# Antibody Fv variants against a Nostocales DUF5615 protein

The target is a DUF5615 domain-containing protein from Nostocales, or possibly one domain of it.

Target sequence: MARLLADEQFPRHAVELLRTFGHDVLTIQEAGKAGISDDMVLDFATLENRAVLTINRRDFFKLHKIKPDHAGIIACKDDLVWNRLATNINTVIFPESTLTGKVFRVNRFSSTTA

Starting Fv, numbered sequentially along each chain: VH: QVQLQESGPGLVKPSETLSLTCTVSGFSISGHLWHWVRQAPGKGLEWLGVITSTGLTNYNTPFTSRLTISVDTSKNQFSLKLSSVTAADTAVYYCARQKNNSFAHWGQGTLVTVSS VL: EIVLTQSPDFQSVTPKEKVTITCRASQSAGTNLHWYQQKPDQSPKLLIKHVSKLESGIPSRFSGSGSGTDFTLTINSLEAEDAATYYCQQPYGSPWTFGQGTKLEIK

Folding the sequences together gives this model.
């Protein structure tokens, strides 16, 4: 079970699927933080001990380089097949004892290469 | 490489505000997380709170009404204010930098005594 | 709040002996447990992170084990310089908490 924070644009249906897998997922909207910058999303996630779930890969890769002490970043390629997206996320994070300071790339067909 | 130095008055009167500054050298304060931890004489370590580079804070529950942590990036400093102090607030105060989720860098500590 | 309870509070030890310090968490911390050493009039020093990973520059006589609620710090062959107070710490739950400390003295 992982603690996750979904940024504003992350698909809501995939959030619901990740919750059925037993993950503790909070959305930016549920936290009352809609509209904050990606920089603030990362800081908020870090204070909450949550890895960020995002489809905005480029901005979070840049943030990782300047702010490496986060609780994890799960950078997903946009995938309209929500079951595949959620399953690929679960596959990537399942073997990890901690997500702290790590960046994971989730692609449509090769999620384990991130 | 990273050096942290606490500074401020060593003596504070009861009911007044304790005010400390941590000066960071050899490292930019931006992009990192900065903590205050204290230790009463002869006692254990107590976490007070953290500030992020965007100014978000998280405070230990007993201190939420009295504690303010702030950052001044132009001076490469972050600060602590603890209002309405009592003798129970007498302690050595440490600033610390979070690396991943541990405290790898600590200041030397400064004793603050609360006394009339 | 996750309360960390260390055992023992104090131990007088002979050089070259094996020393074991335990830390028990009131709730699971998973593998999110760190150990610090503090010598008199000094700042705490990170020894071990994430249960068992030695911080750079820490002698290999220090080791850590455990998971969930039960954690152990071991000093396999105590040296005189290891006389200090040792703290476990968890960053898993808010607030971040420390154990009450274990003081080791040399006989």
């Amino acid at each position: 079970m992982a603690r996750l924070l979904a940024d504003e644009q992350f698909p809501r249906h995939a959030v619901e699927l990740l919750r059925t897998f037993g993950h503790d997922v909070l959305t930016i909207q549920e936290a009352g933080k809609a509209g904050i910058s990606d920089d603030m999303v990362l800081d908020f996630a870090t204070l909450e001990n949550r890895a960020v779930l995002t489809i905005n890969r480029r901005d979070f890769f840049k943030l990782h380089k300047i702010k490496p002490d986060h609780a994890g970043i799960i950078a997903c390629k946009d995938d309209l097949v929500w079951n595949r997206l959620a399953t690929n996320i679960n596959t990537v994070i399942f073997p990890e004892s901690t997500l702290t300071g790590k960046v994971f790339r989730v692609n449509r067909f090769s999620s384990t290469t991130a | 490489q990273v050096q942290l130095q606490e500074s401020g008055p060593g003596l504070v009167k009861p009911s007044e505000t304790l005010s400390l500054t941590c000066t960071v050298s050899g490292f930019s304060i931006s992009g990192h997380l900065w903590h205050w931890v204290r230790q009463a004489p002869g006692k254990g370590l107590e976490w007070l709170g953290v500030i992020t580079s965007t100014g978000l804070t998280n405070y230990n529950t007993p201190f939420t009404s009295r504690l303010t942590i702030s950052v001044d990036t132009s001076k490469n400093q972050f600060s602590l204010k603890l209002s309405s102090v009592t003798a129970a607030d007498t302690a050595v105060y440490y600033c610390a930098r979070q690396k991943n989720n541990s405290f790898a860098h600590w200041g030397q500590g400064t004793l603050v005594t609360v006394s009339s | 709040e996750i309360v960390l309870t260390q055992s023992p509070d104090f131990q007088s030890v002979t050089p070259k002996e094996k020393v074991t310090i335990t830390c028990r968490a009131s709730q699971s911390a998973g593998t999110n447990l760190h150990w610090y050493q503090q010598k008199p009039d000094q700042s705490p020093k990170l020894l071990i992170k994430h249960v068992s990973k030695l911080e750079s520059g820490i002698p290999s006589r220090f080791s850590g084990s455990g998971s969930g609620t039960d954690f152990t710090l071991t000093i396999n062959s105590l040296e005189a310089e290891d006389a200090a107070t040792y703290y476990c710490q968890q960053p898993y739950g808010s607030p971040w908490t420390f154990g009450q400390g274990t003081k080791l003295e040399i006989k």

All structures and binding outcomes here are computed predictions, with no affinity measurements behind them.

## Step 1: VH Asn100Phe

In CDR-H3, VH Asn100 rests against target Thr100 and makes a backbone hydrogen bond to target Asp69. What does phenylalanine do here?

Prediction: Binding is expected to be much weaker, so the starting design remains the baseline. The model cannot place the variant reliably, leaving no contacts to explain the loss.

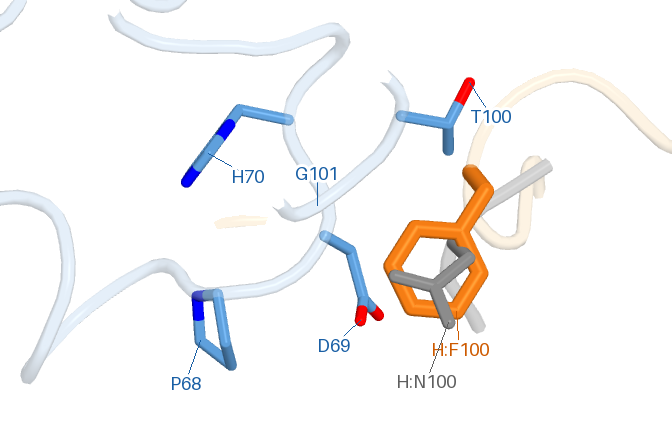
VH Asn100Phe, with the old side chain gray, the new one orange, and target residues including Asp69 and Thr100 blue. Each close-up shows one of several predicted models, with close polar atoms joined by dashes; the text follows the consensus of the predictions, so the two can differ.

## Step 2: VH Leu33Ile

VH Leu33 in CDR-H1 lies against target Thr46. How does its isomer isoleucine compare?

Prediction: The predicted effect is strongly negative, and leucine stays. No dependable bound structure emerges, though branching nearer the backbone may fit this site poorly.

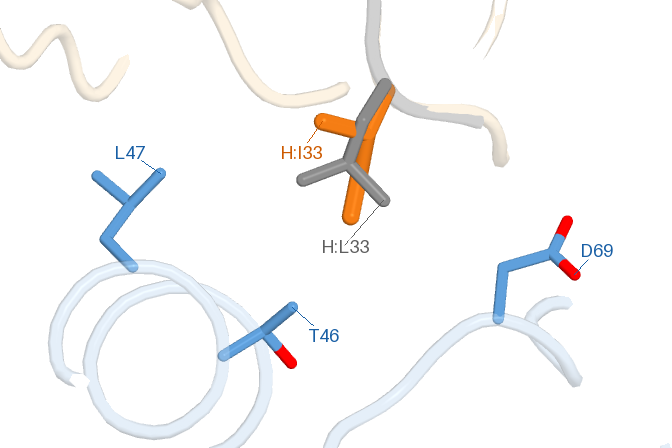
VH Leu33Ile beside target Thr46, Leu47 and Asp69.

## Step 3: VH Asn100Pro

What happens when proline replaces VH Asn100, which touches target Thr100 and bonds to target Asp69 through its backbone?

Prediction: By the model, this variant is far less likely to bind, and it is dropped. Its placement is uncertain. Proline restricts the backbone and lacks an amide hydrogen, either of which could disturb the loop.

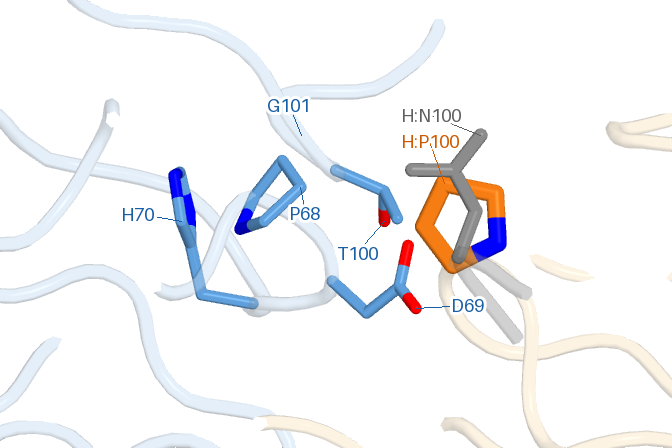
VH Asn100Pro near target Pro68, Asp69 and Thr100.

## Step 4: VH His32Tyr

VH His32 in CDR-H1 hydrogen-bonds to target Asp69. How does tyrosine fare in its place?

Prediction: The change is predicted to diminish binding sharply, so histidine is retained. The complex cannot be modelled with confidence; the longer side chain may lack room.

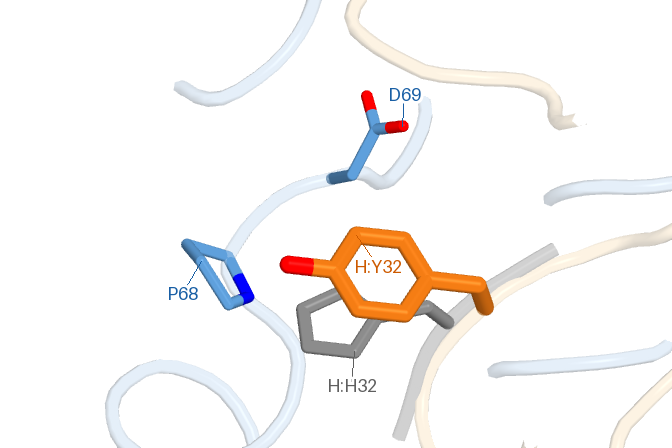
VH His32Tyr with target Pro68 and Asp69.

## Step 5: VH Asn101Tyr

VH Asn101 in CDR-H3 contacts target Thr100. What follows from putting tyrosine here?

Prediction: Predicted binding is stronger, and this variant becomes the baseline. VH Tyr101 hydrogen-bonds to the backbone of target Thr46 and nestles against target Asn49, Ala71 and Thr100. VH Leu56 also gains contact with target Met40. The ring probably fills space that asparagine leaves open while carrying a hydroxyl within bonding range.

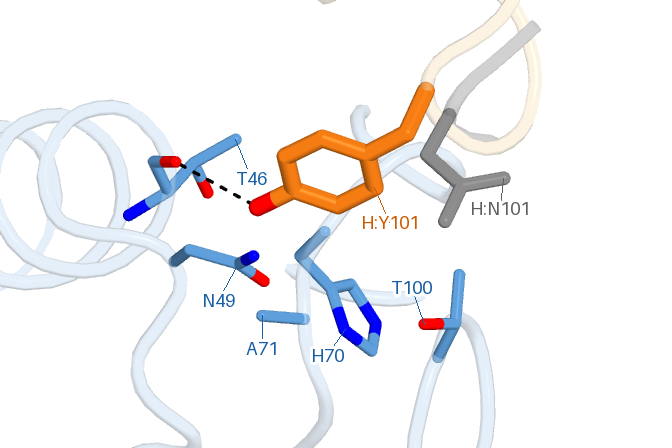
VH Asn101Tyr among target Thr46, Asn49, Ala71 and Thr100.

## Step 6: VH Thr52His

In CDR-H2, VH Thr52 hydrogen-bonds to target Asp43 and presses against both it and target Leu47. What is the effect of histidine?

Prediction: The variant is far inferior by the score and is set aside. Histidine keeps the Asp43 interactions but loses Leu47. VH Thr54 loses packing against target Asp39 and Met40, and VH His32 its bond to target Asp69. The larger ring plausibly displaces CDR-H2, outweighing new contacts from VH Leu33, VH Tyr101 and VL Thr31.

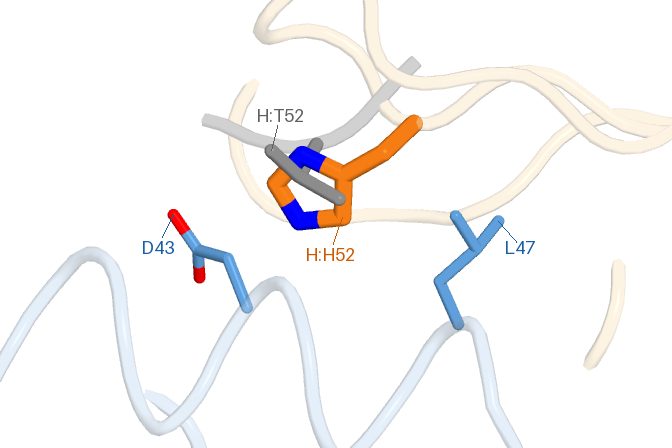
VH Thr52His next to target Asp43 and Leu47.

## Step 7: VH Tyr101Gln

VH Tyr101 bonds to the target's Thr46 backbone and touches its Asn49, Ala71 and Thr100. How does flexible, polar glutamine compare?

Prediction: Modelled binding is much weaker, so tyrosine stays. Glutamine hydrogen-bonds to target Asn49 and Thr100, and VL Thr31 to the backbone of target Ser97. However, the Thr46 bond and the packing against Asn49 and Ala71 vanish, suggesting that extra polar bonds cannot replace the ring's fit.

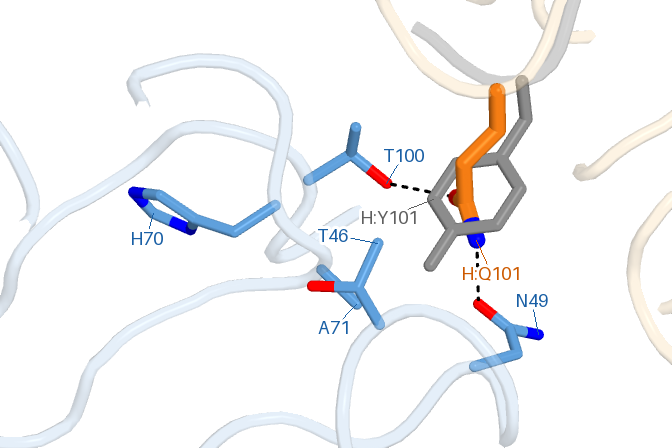
VH Tyr101Gln among target Thr46, Asn49, Ala71 and Thr100.

## Step 8: VH Gln98Tyr

VH Gln98 in CDR-H3 only grazes target Thr46 and Asp69. What does tyrosine do at this position?

Prediction: It has a large negative predicted effect and is not kept. No reliable binding arrangement is found, so crowding within the loop is only a possible explanation.

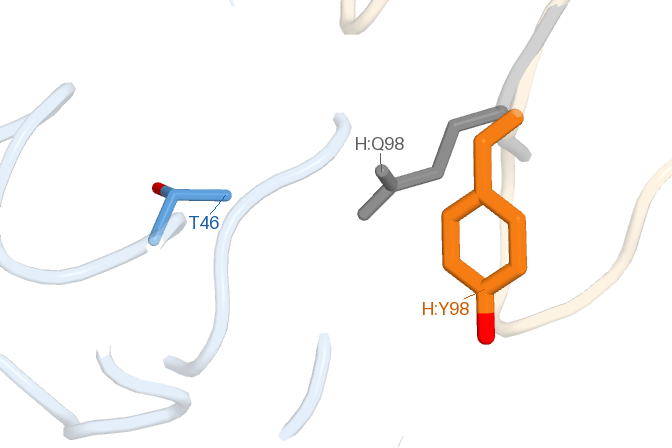
VH Gln98Tyr overlaid on the baseline's pose, near target Thr46.

## Step 9: VH Asn100Phe

With VH Tyr101 beside it, VH Asn100 now just leans on target Thr100. How does phenylalanine fare in this setting?

Prediction: The change is predicted to boost binding and joins the baseline. VH Phe100 lies against target Pro68, Asp69, Thr100 and Gly101, with a backbone hydrogen bond to Asp69. That aspartate loses its hydrogen bond with VH His32 and its salt bridge with VH Arg97, but the broader packing apparently compensates. Only VH Tyr101 distinguishes this variant from that of step 1, so it may hold the loop where phenylalanine can fit.

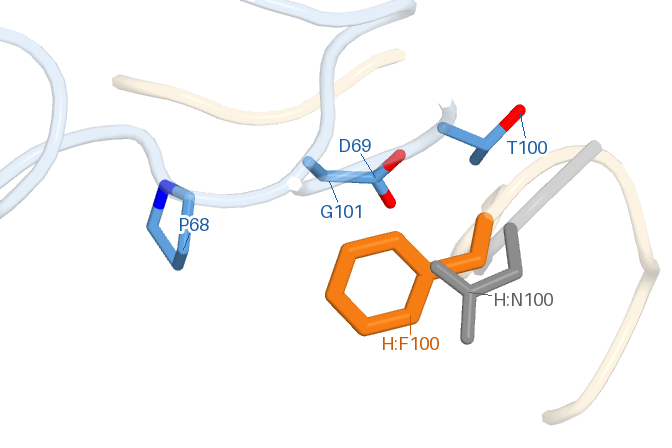
VH Asn100Phe with target Pro68, Asp69, Thr100 and Gly101.

## Step 10: VL Tyr92His

In CDR-L3, VL Tyr92 brushes target Arg3 and Asn49. What happens with histidine?

Prediction: Predicted binding is about the same, and the baseline stands. Histidine skims only Asn49, so the faint Arg3 contact seems to contribute little.

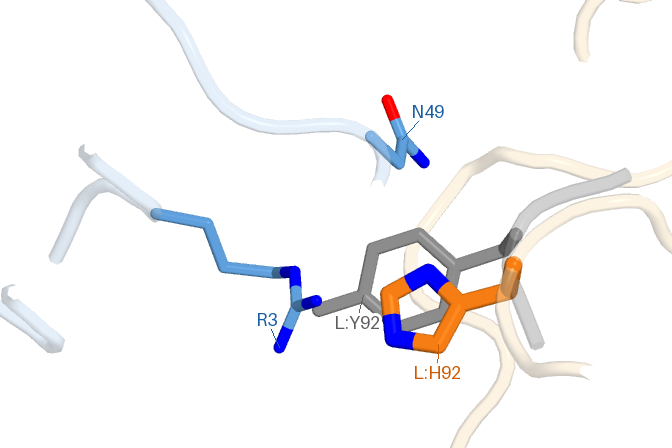
VL Tyr92His near target Arg3 and Asn49.

## Step 11: VL Pro91Leu

VL Pro91 in CDR-L3 has marginal contact with target Asn49. What is the effect of leucine?

Prediction: The variant is superior by the score and becomes the baseline. Leucine itself still hardly reaches Asn49, but neighbouring VL Tyr92 gains a backbone hydrogen bond to that residue. Removing proline's constraint may let the loop settle more favorably.

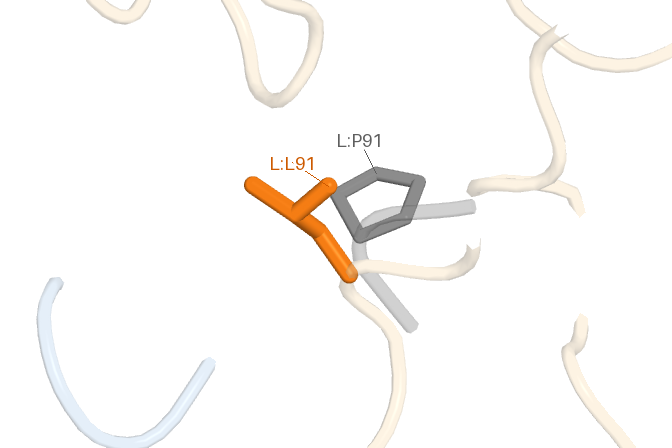
VL Pro91Leu, with no target residue close enough to be drawn.

## Step 12: VL Ser94Thr

VL Ser94 in CDR-L3 lightly touches target Leu47. What does threonine's extra methyl group do?

Prediction: The predicted effect is neutral, so serine stays. Threonine only grazes target Leu47 and Glu48, probably too lightly to matter.

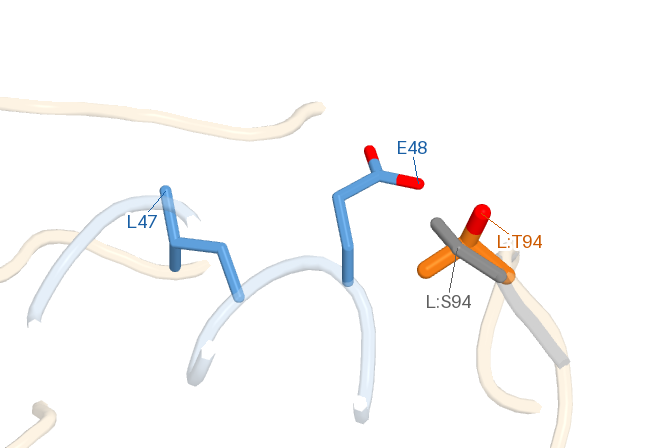
VL Ser94Thr beside target Leu47 and Glu48.

## Step 13: VH Val50Glu

VH Val50 in CDR-H2 sits against target Leu47. How does glutamate compare?

Prediction: The model makes this variant much less likely to bind, and valine remains. Glutamate still contacts Leu47, as VH Leu33 now does too. The likely cost is burying a charge against a nonpolar side chain.

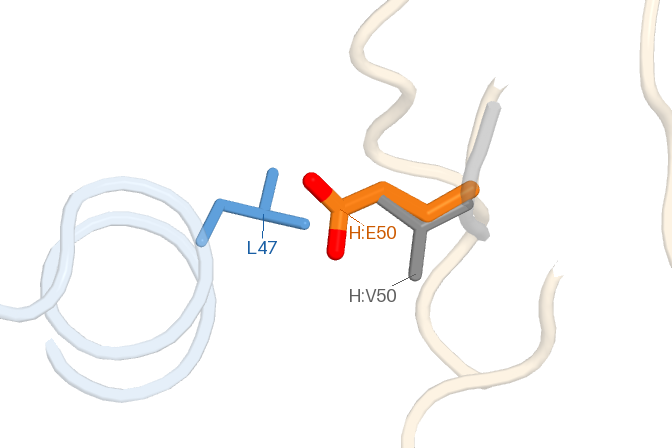
VH Val50Glu next to target Leu47.

## Step 14: VL Ser94Ala

VL Ser94 just reaches target Leu47. What happens when alanine removes its hydroxyl?

Prediction: Computed binding is essentially unchanged, and serine is retained. Alanine makes no consistent target contact, which suggests a peripheral position.

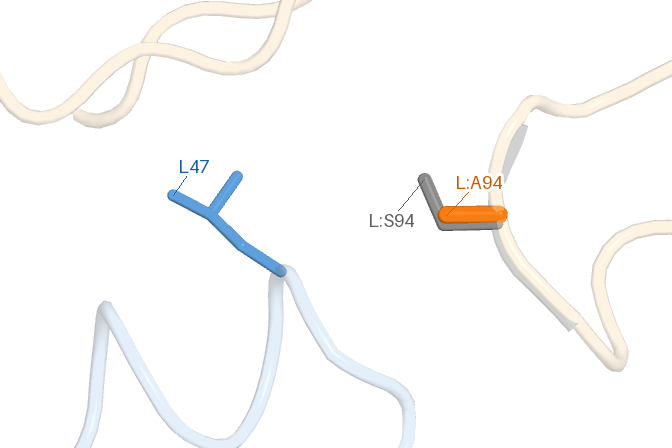
VL Ser94Ala near target Leu47.

## Step 15: VH Thr54Asn

VH Thr54 in CDR-H2 contacts target Asp39, Met40 and Asp43, hydrogen-bonding to the last. How does asparagine fare?

Prediction: The two are about level by the score, so threonine stays. Asparagine keeps the Met40 and Asp43 interactions and swaps packing against Asp39 for a hydrogen bond, apparently an even trade.

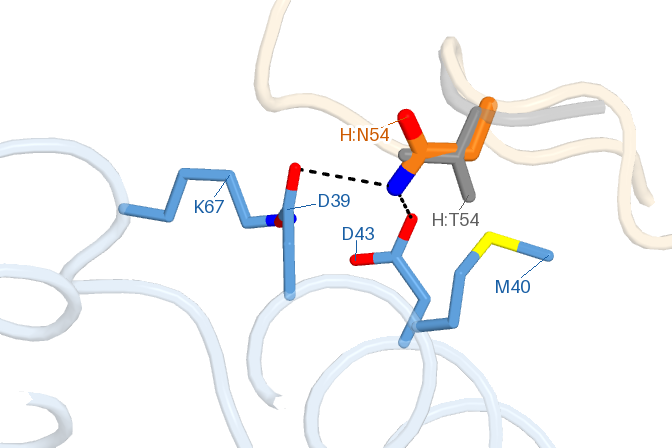
VH Thr54Asn with target Asp39, Met40 and Asp43.

## Step 16: VH Gly31Leu

VH Gly31 in CDR-H1 makes glancing contact with target Lys67. What does adding a leucine side chain do?

Prediction: Expected binding hardly shifts, and the baseline holds. Leucine merely brushes target Ile66 and Lys67, while VH Phe100 loses contact with target Gly101. The added bulk probably stays mostly exposed.

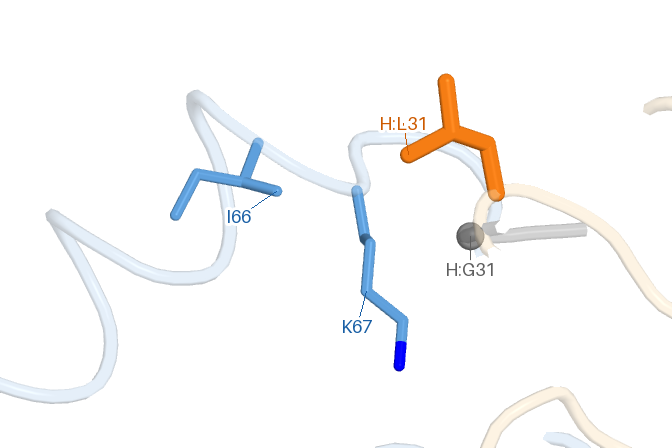
VH Gly31Leu near target Ile66 and Lys67.

## The final design and the target's preferences

The best design in the series carries VH Asn100Phe + VH Asn101Tyr + VL Pro91Leu. Its predicted binding is far stronger than the starting design's, and its interface is modelled with confidence.

Final Fv: VH: QVQLQESGPGLVKPSETLSLTCTVSGFSISGHLWHWVRQAPGKGLEWLGVITSTGLTNYNTPFTSRLTISVDTSKNQFSLKLSSVTAADTAVYYCARQKFYSFAHWGQGTLVTVSS VL: EIVLTQSPDFQSVTPKEKVTITCRASQSAGTNLHWYQQKPDQSPKLLIKHVSKLESGIPSRFSGSGSGTDFTLTINSLEAEDAATYYCQQLYGSPWTFGQGTKLEIK

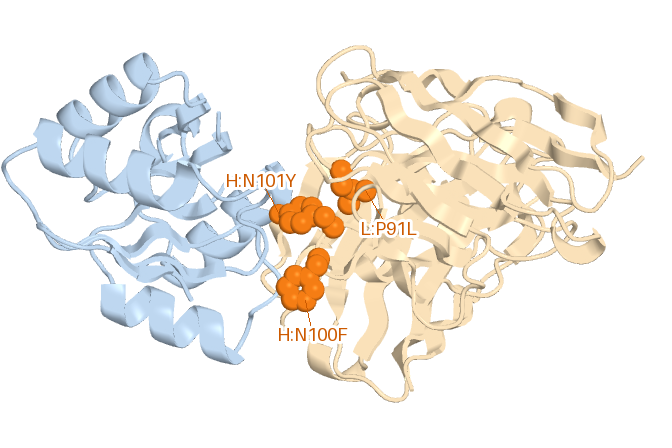
The final complex, with the target pale blue, the binder pale orange and side chains that differ from the start as orange spheres.

In CDR-H3, the predictions favor adjacent aromatic rings. Tyrosine at VH 101 spans target Thr46, Asn49, Ala71 and Thr100. Phenylalanine at VH 100 covers target Pro68, Asp69, Thr100 and Gly101, but is favored only with that tyrosine present.

Along the target's helical face from Asp39 to Leu47, they favor compact hydrogen-bonding residues at Asp43: threonine at VH 52, and threonine or asparagine at VH 54. Nonpolar side chains complete this patch, with VH Leu33 on target Thr46, VH Leu56 on target Met40 and Phe44, and VH Val50 and VL Trp96 on target Leu47.

In CDR-L3, leucine is preferred to proline at VL 91, with the VL Tyr92 backbone bonding to target Arg3 and Asn49. VL 94 and VH 31 tolerate the changes tried without gain.

The predictions argue against glutamate at VH 50, histidine at VH 52, isoleucine at VH 33, tyrosine at VH 32 or 98, proline at VH 100 and giving up the ring at VH 101.